User: The target is a HipA N-terminal subdomain 1 domain-containing protein from Chryseobacterium: MKTKEEQLKIYSAYLPYGLNFQITIGWDNSVIKLDSINCYPSERLILNNNPYYEAKKVKPILYPLDMLTQEIEHEGEKFIPLRKVLEEYHFDLTKMDEKYILSFKEALFEVDMSYKTAQMLLSWHFNIFQLPEDLYINKATLNQKSC

The starting design is an antibody Fv: VH: EVQLQQSGPELVKPGASVKMSCKASGYTLTSNKMHWVKQKPGQGLEWIGYINLGNGDTKYNEKFKGKATLTSDKSSSTAYMELSSLTSEDSAVYYCARGYLMAYWGQGTLVTVSA VL: DIVMTQSPATLSVTPGDRVSLSCRASQSVGYELHWYRQKSHESPRLLIKYASILLSGIPSRFSGSGSGSDFTLSINSVEPEDVGVYYCQNGYDNIWTFGSGTKLEIK

How does it sit on the target?

Model: The structures, and whether a change helps, harms or preserves binding, are computed rather than measured. Numbering is sequential along each chain.

VH meets the target's acidic E106 and E110: VH K33 forms a salt bridge with the first, and the CDR-H3 backbone hydrogen-bonds to the second. VL lies across the target's aromatic Y89, F91, Y100 and F104, with polar contacts reaching target K99 and D112.

User: The first trial makes VL Y50W and VL S52Q in CDR-L2. Y50 rests on target F91, F104 and A107, while S52 has no lasting contact. Does the pair weaken or strengthen the grip?

Model: It strengthens the predicted grip, and both substitutions are kept. VL W50 lies against target F91, S103 and F104, while VL Q52 touches target F91 and hydrogen-bonds to the backbone of Y89. The larger side chains probably cover this aromatic patch better, though neither can be credited alone.

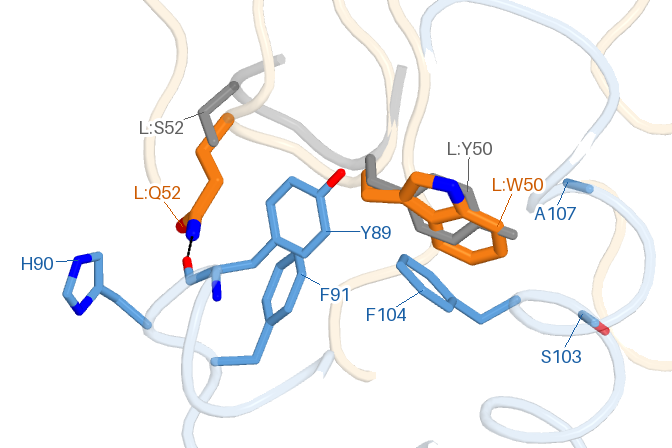
VL Y50W and S52Q, with old side chains gray, new ones orange, and target residues including Y89, F91 and F104 blue. Dashes in these pictures mark polar contacts in a single prediction; the text follows the consensus of the predictions, so the two can differ.

User: VH G99 grazes target E110, and framework residue VL K49 hydrogen-bonds to the backbone of target V111 and D112. Do VH G99K and VL K49Y compromise recognition?

Model: Yes, predicted recognition is compromised, so both are dropped. VH K99 touches target E110 and VL Y49 touches target V111, but the old lysine's hydrogen bonds disappear, as does one from VH Y100 to target S103. The added packing may not repay those losses.

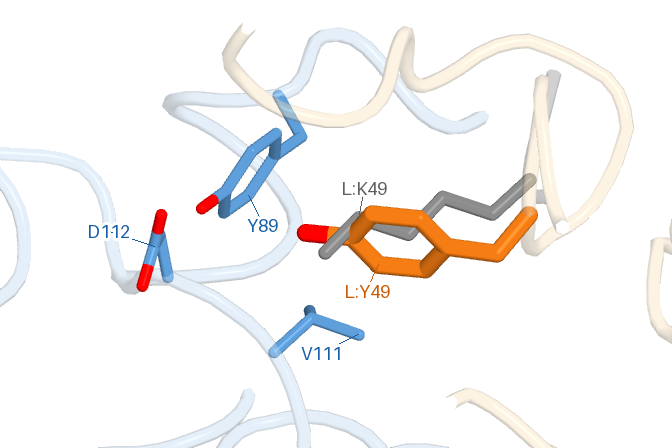
VL K49Y beside target Y89, V111 and D112.

User: VH Y100 contacts target S103, E106, A107 and E110, and VL L55 rests on target V111 and D112. Is VH Y100F with VL L55G an upgrade over the best design so far?

Model: No, it's a predicted downgrade, and neither is kept. VH F100 preserves the packing but lacks the hydroxyl that bonded to target S103, and VL G55 loses hold of the target. Either loss could be responsible.

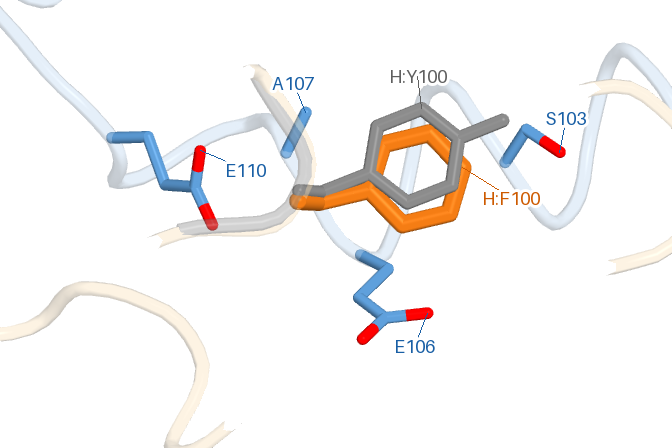
VH Y100F with target S103, E106, A107 and E110.

User: VL D93, in CDR-L3, forms a salt bridge with target K99. Is the interaction likely to be reinforced by VL D93E?

Model: No, it is predicted to be left as is, so D93 stays. Glutamate makes the same bridge, suggesting that either length of acid can reach.

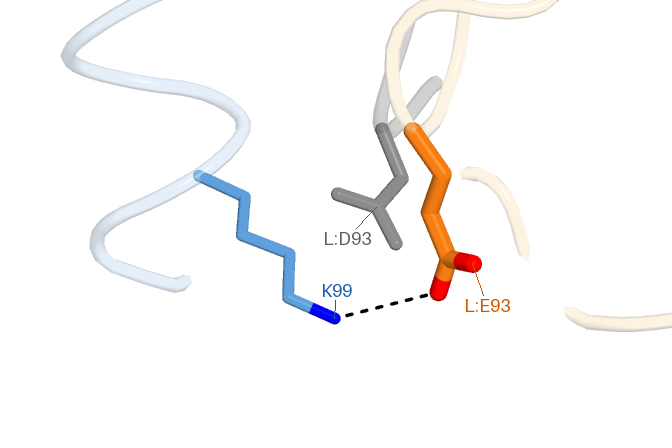
VL D93E beside target K99.

User: VH L101 touches target A107 and bonds through its backbone to E110, while VL I53 lies on target Y89 and F91. Do VH L101F and VL I53L weaken or strengthen the grip?

Model: They weaken the modelled grip and are discarded. Both positions keep their partners, VH F101 adds packing against target E110, and VL W50 shifts from target S103 to A107. These contacts don't explain the decline.

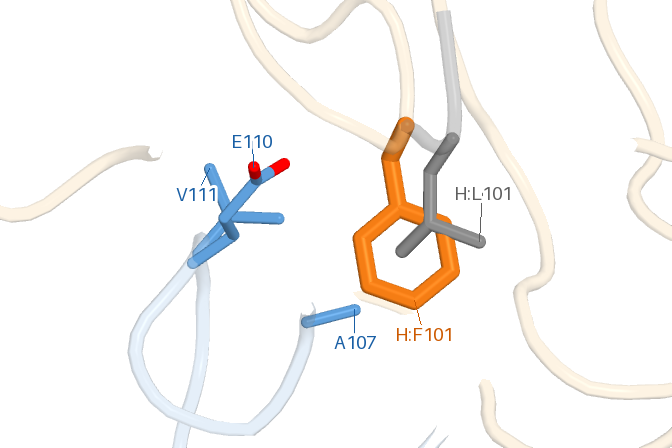
VH L101F among target A107, E110 and V111.

User: VL Q52 bonds to the backbone of target Y89 and leans on F91. Does VL Q52K compromise recognition?

Model: No, predicted recognition is essentially unaffected, and Q52 stays. Lysine retains both contacts and also bonds to the backbone of target H90, without evident benefit.

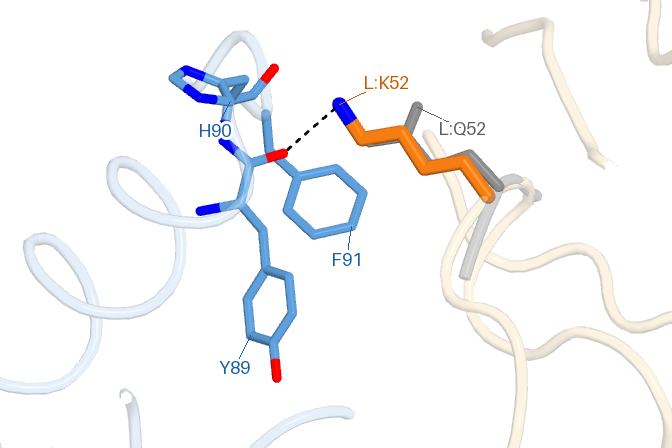
VL Q52K near target Y89, H90 and F91.

User: VH Y100, in CDR-H3, hydrogen-bonds to target S103 and lies along E106 and A107, with its backbone bonded to E110. Is VH Y100R an upgrade over the best design so far?

Model: Yes, it's a predicted upgrade and is carried forward. Arginine preserves those contacts and adds a salt bridge with target E106, while VL E32 gains a hydrogen bond to target S103. A long, positive side chain probably suits this site because it can both pack and pair with the acid.

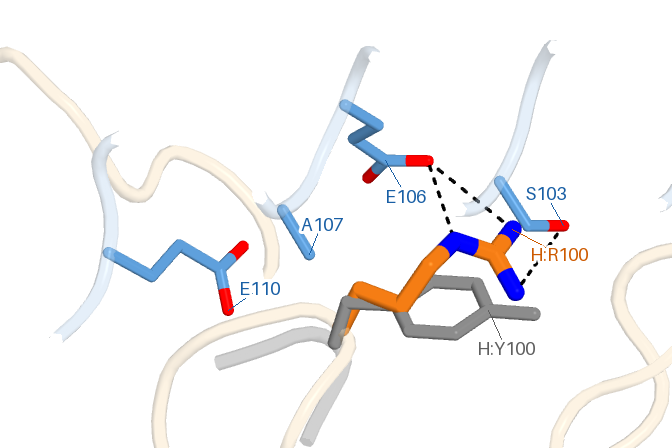
VH Y100R with target S103, E106, A107 and E110.

User: VH T30 skims target F109, E110 and Q130, and VL W50 now covers target F91, Y100, S103 and F104. Is the interaction likely to be reinforced by VH T30Y with VL W50V?

Model: No, it is predicted to be severely undermined, and both are dropped. VH Y30 rests on target E110 and Q130, but VL V50 reaches only target F91 and F104. VH K33 and R100 also lose their salt bridges with target E106. Removing the broad ring may loosen the fit, though the new tyrosine could also disturb it.

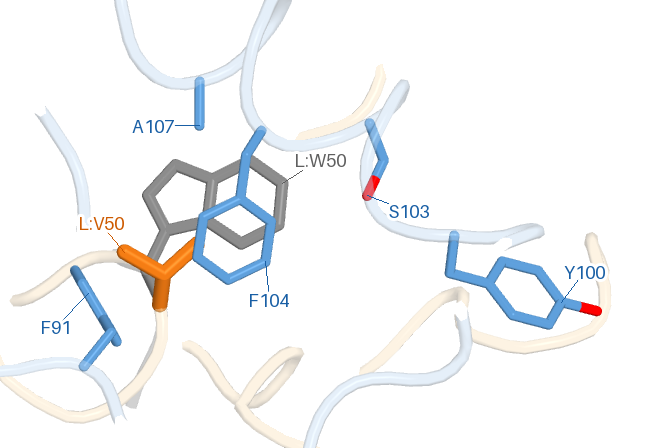
VL W50V among target F91, Y100, S103 and F104.

User: VL G30 brushes target K95, and VL S56 hydrogen-bonds to target D112 through both backbone and side chain. Do VL G30S and VL S56N weaken or strengthen the grip?

Model: They strengthen the computed grip, giving a new best design so far. VL S30 bonds to the backbone of target K95 and touches target Y100. VL N56 keeps its backbone bond to target D112 and trades the side-chain bond for packing. The serine's new contacts are a plausible cause, but the trial doesn't separate the substitutions.

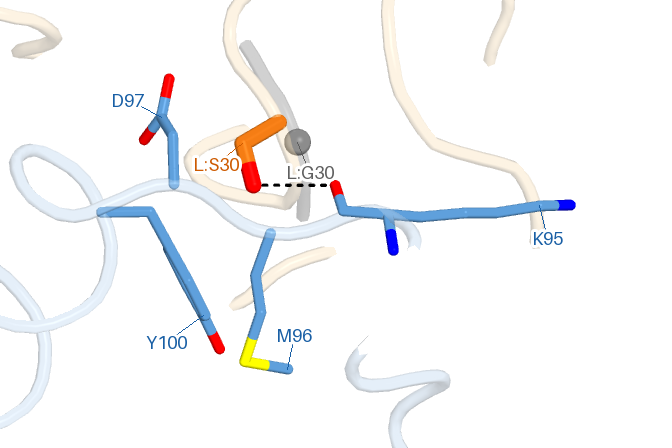
VL G30S beside target K95, M96, D97 and Y100.

User: VH R100 bonds to target S103 and E110, pairs with E106 and touches A107. Does VH R100T compromise recognition?

Model: Yes, predicted recognition is compromised, so arginine stays. Threonine bonds to target E110 through backbone and side chain, but seems too short to keep the other contacts and has no charge for the salt bridge.

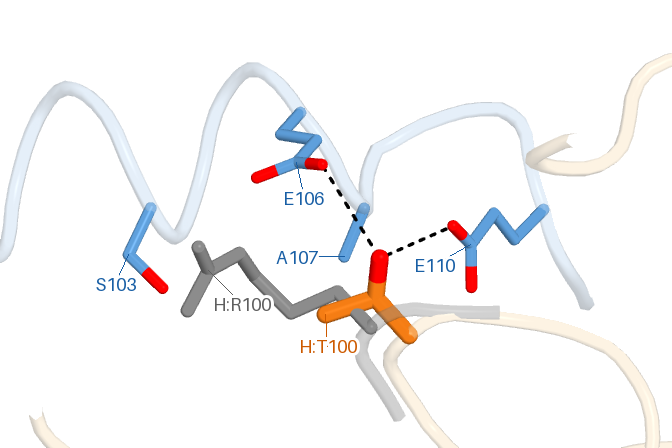
VH R100T with target S103, E106, A107 and E110.

User: VH T30, in CDR-H1, has only glancing contact with target E106, F109, E110 and Q130. Is VH T30L an upgrade over the best design so far?

Model: No, it's predicted to be a sideways move, and T30 remains. Leucine settles against target F109 and Q130, perhaps too peripherally to matter.

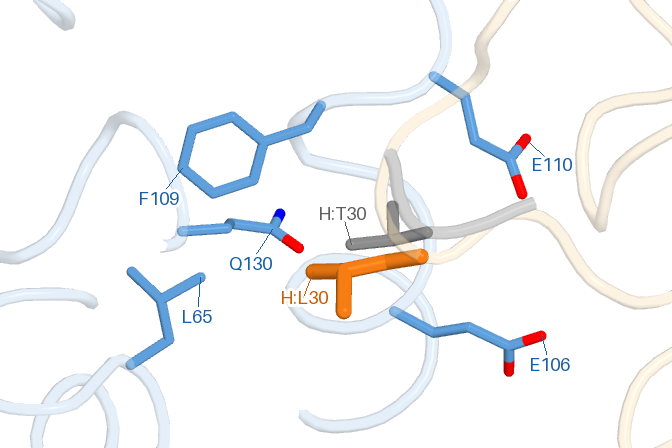
VH T30L near target E106, F109, E110 and Q130.

User: VL Q52 still touches target F91 and bonds to the backbone of Y89. Is the interaction likely to be reinforced by VL Q52F?

Model: No, it is expected to stay much the same, so Q52 is retained. Phenylalanine loses the hydrogen bond but still meets target F91. Glutamine, lysine and phenylalanine all share that packing, which may matter more than the bond.

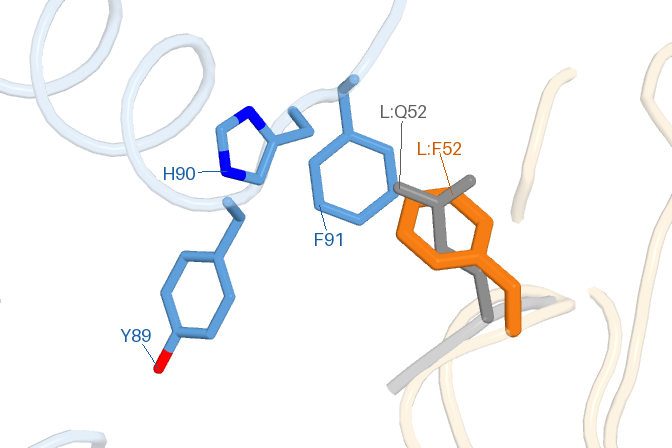
VL Q52F near target Y89, H90 and F91.

User: VH L101 rests on target A107 with its backbone bonded to E110, and VL S30 contacts target K95 and Y100. Do VH L101T and VL S30F weaken or strengthen the grip?

Model: They greatly weaken the predicted grip, and neither is kept. VH T101 adds a hydrogen bond to target E110, but both it and VH R100 lose target A107. VL F30 lies on target K95, M96 and D97, without the serine's hydrogen bond. Poorer CDR-H3 packing and extra bulk against the target loop may both contribute.

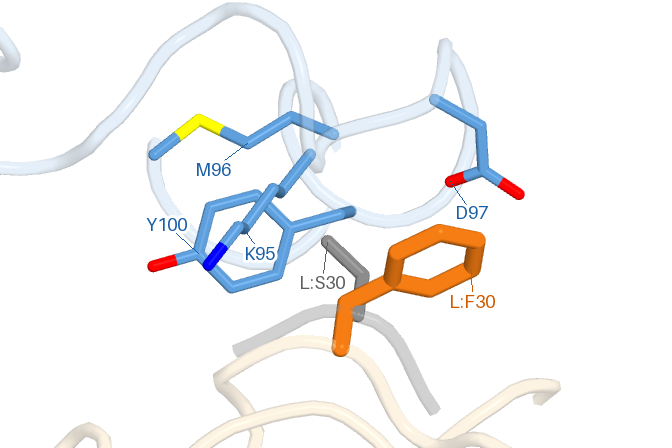
VL S30F beside target K95, M96, D97 and Y100.

User: VH S31 sits against target E110. Does VH S31T compromise recognition?

Model: No, modelled recognition is about the same, and S31 stays. Threonine makes the same contact, so its extra methyl group appears to add little.

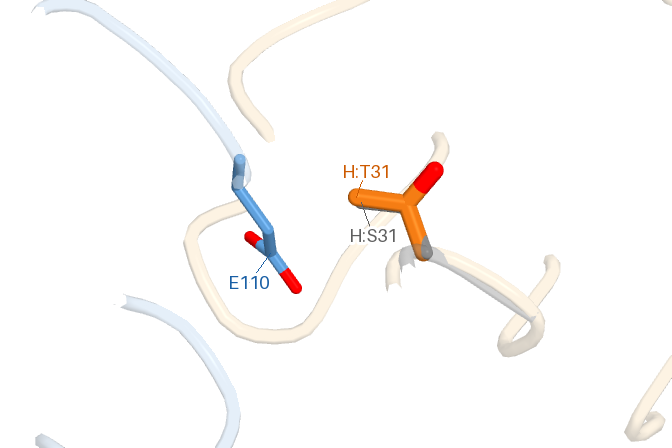
VH S31T beside target E110.

User: Which design is best overall?

Model: It carries VH Y100R with VL G30S, Y50W, S52Q and S56N, and is predicted to bind far better than the start, with a confidently modelled interface: VH: EVQLQQSGPELVKPGASVKMSCKASGYTLTSNKMHWVKQKPGQGLEWIGYINLGNGDTKYNEKFKGKATLTSDKSSSTAYMELSSLTSEDSAVYYCARGRLMAYWGQGTLVTVSA VL: DIVMTQSPATLSVTPGDRVSLSCRASQSVSYELHWYRQKSHESPRLLIKWAQILLNGIPSRFSGSGSGSDFTLSINSVEPEDVGVYYCQNGYDNIWTFGSGTKLEIK

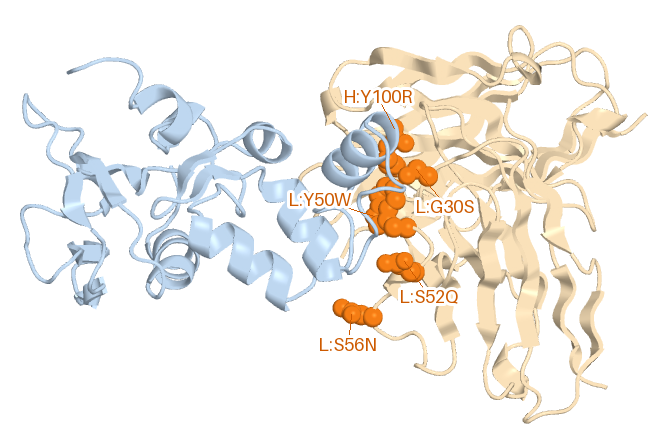
The final complex, with the target pale blue, the binder pale orange and the substituted side chains as orange spheres.

User: What does this target want from a binder?

Model: The predictions favor positive charge at target E106, supplied by VH K33 and a long arginine at VH 100, the only gain traced to a single substitution. Nearby, they favor leucine at VH 101 against target A107, with the CDR-H3 backbone bonded to target E110.

On VL, they favor a broad aromatic at 50 over target F91, Y100 and F104, a small hydrogen-bonding residue at 30, and K49 and N56 at the target's V111 and D112 loop. VL 52 accepts varied side chains that reach target F91, and VL 93 accepts either acid opposite target K99.

They disfavor shortening VH 100 to threonine. Shrinking VL 50 or 55, putting an aromatic at VL 30 or 49, and swapping VH L101 for phenylalanine or threonine also look unfavorable, though each was tried only alongside another substitution.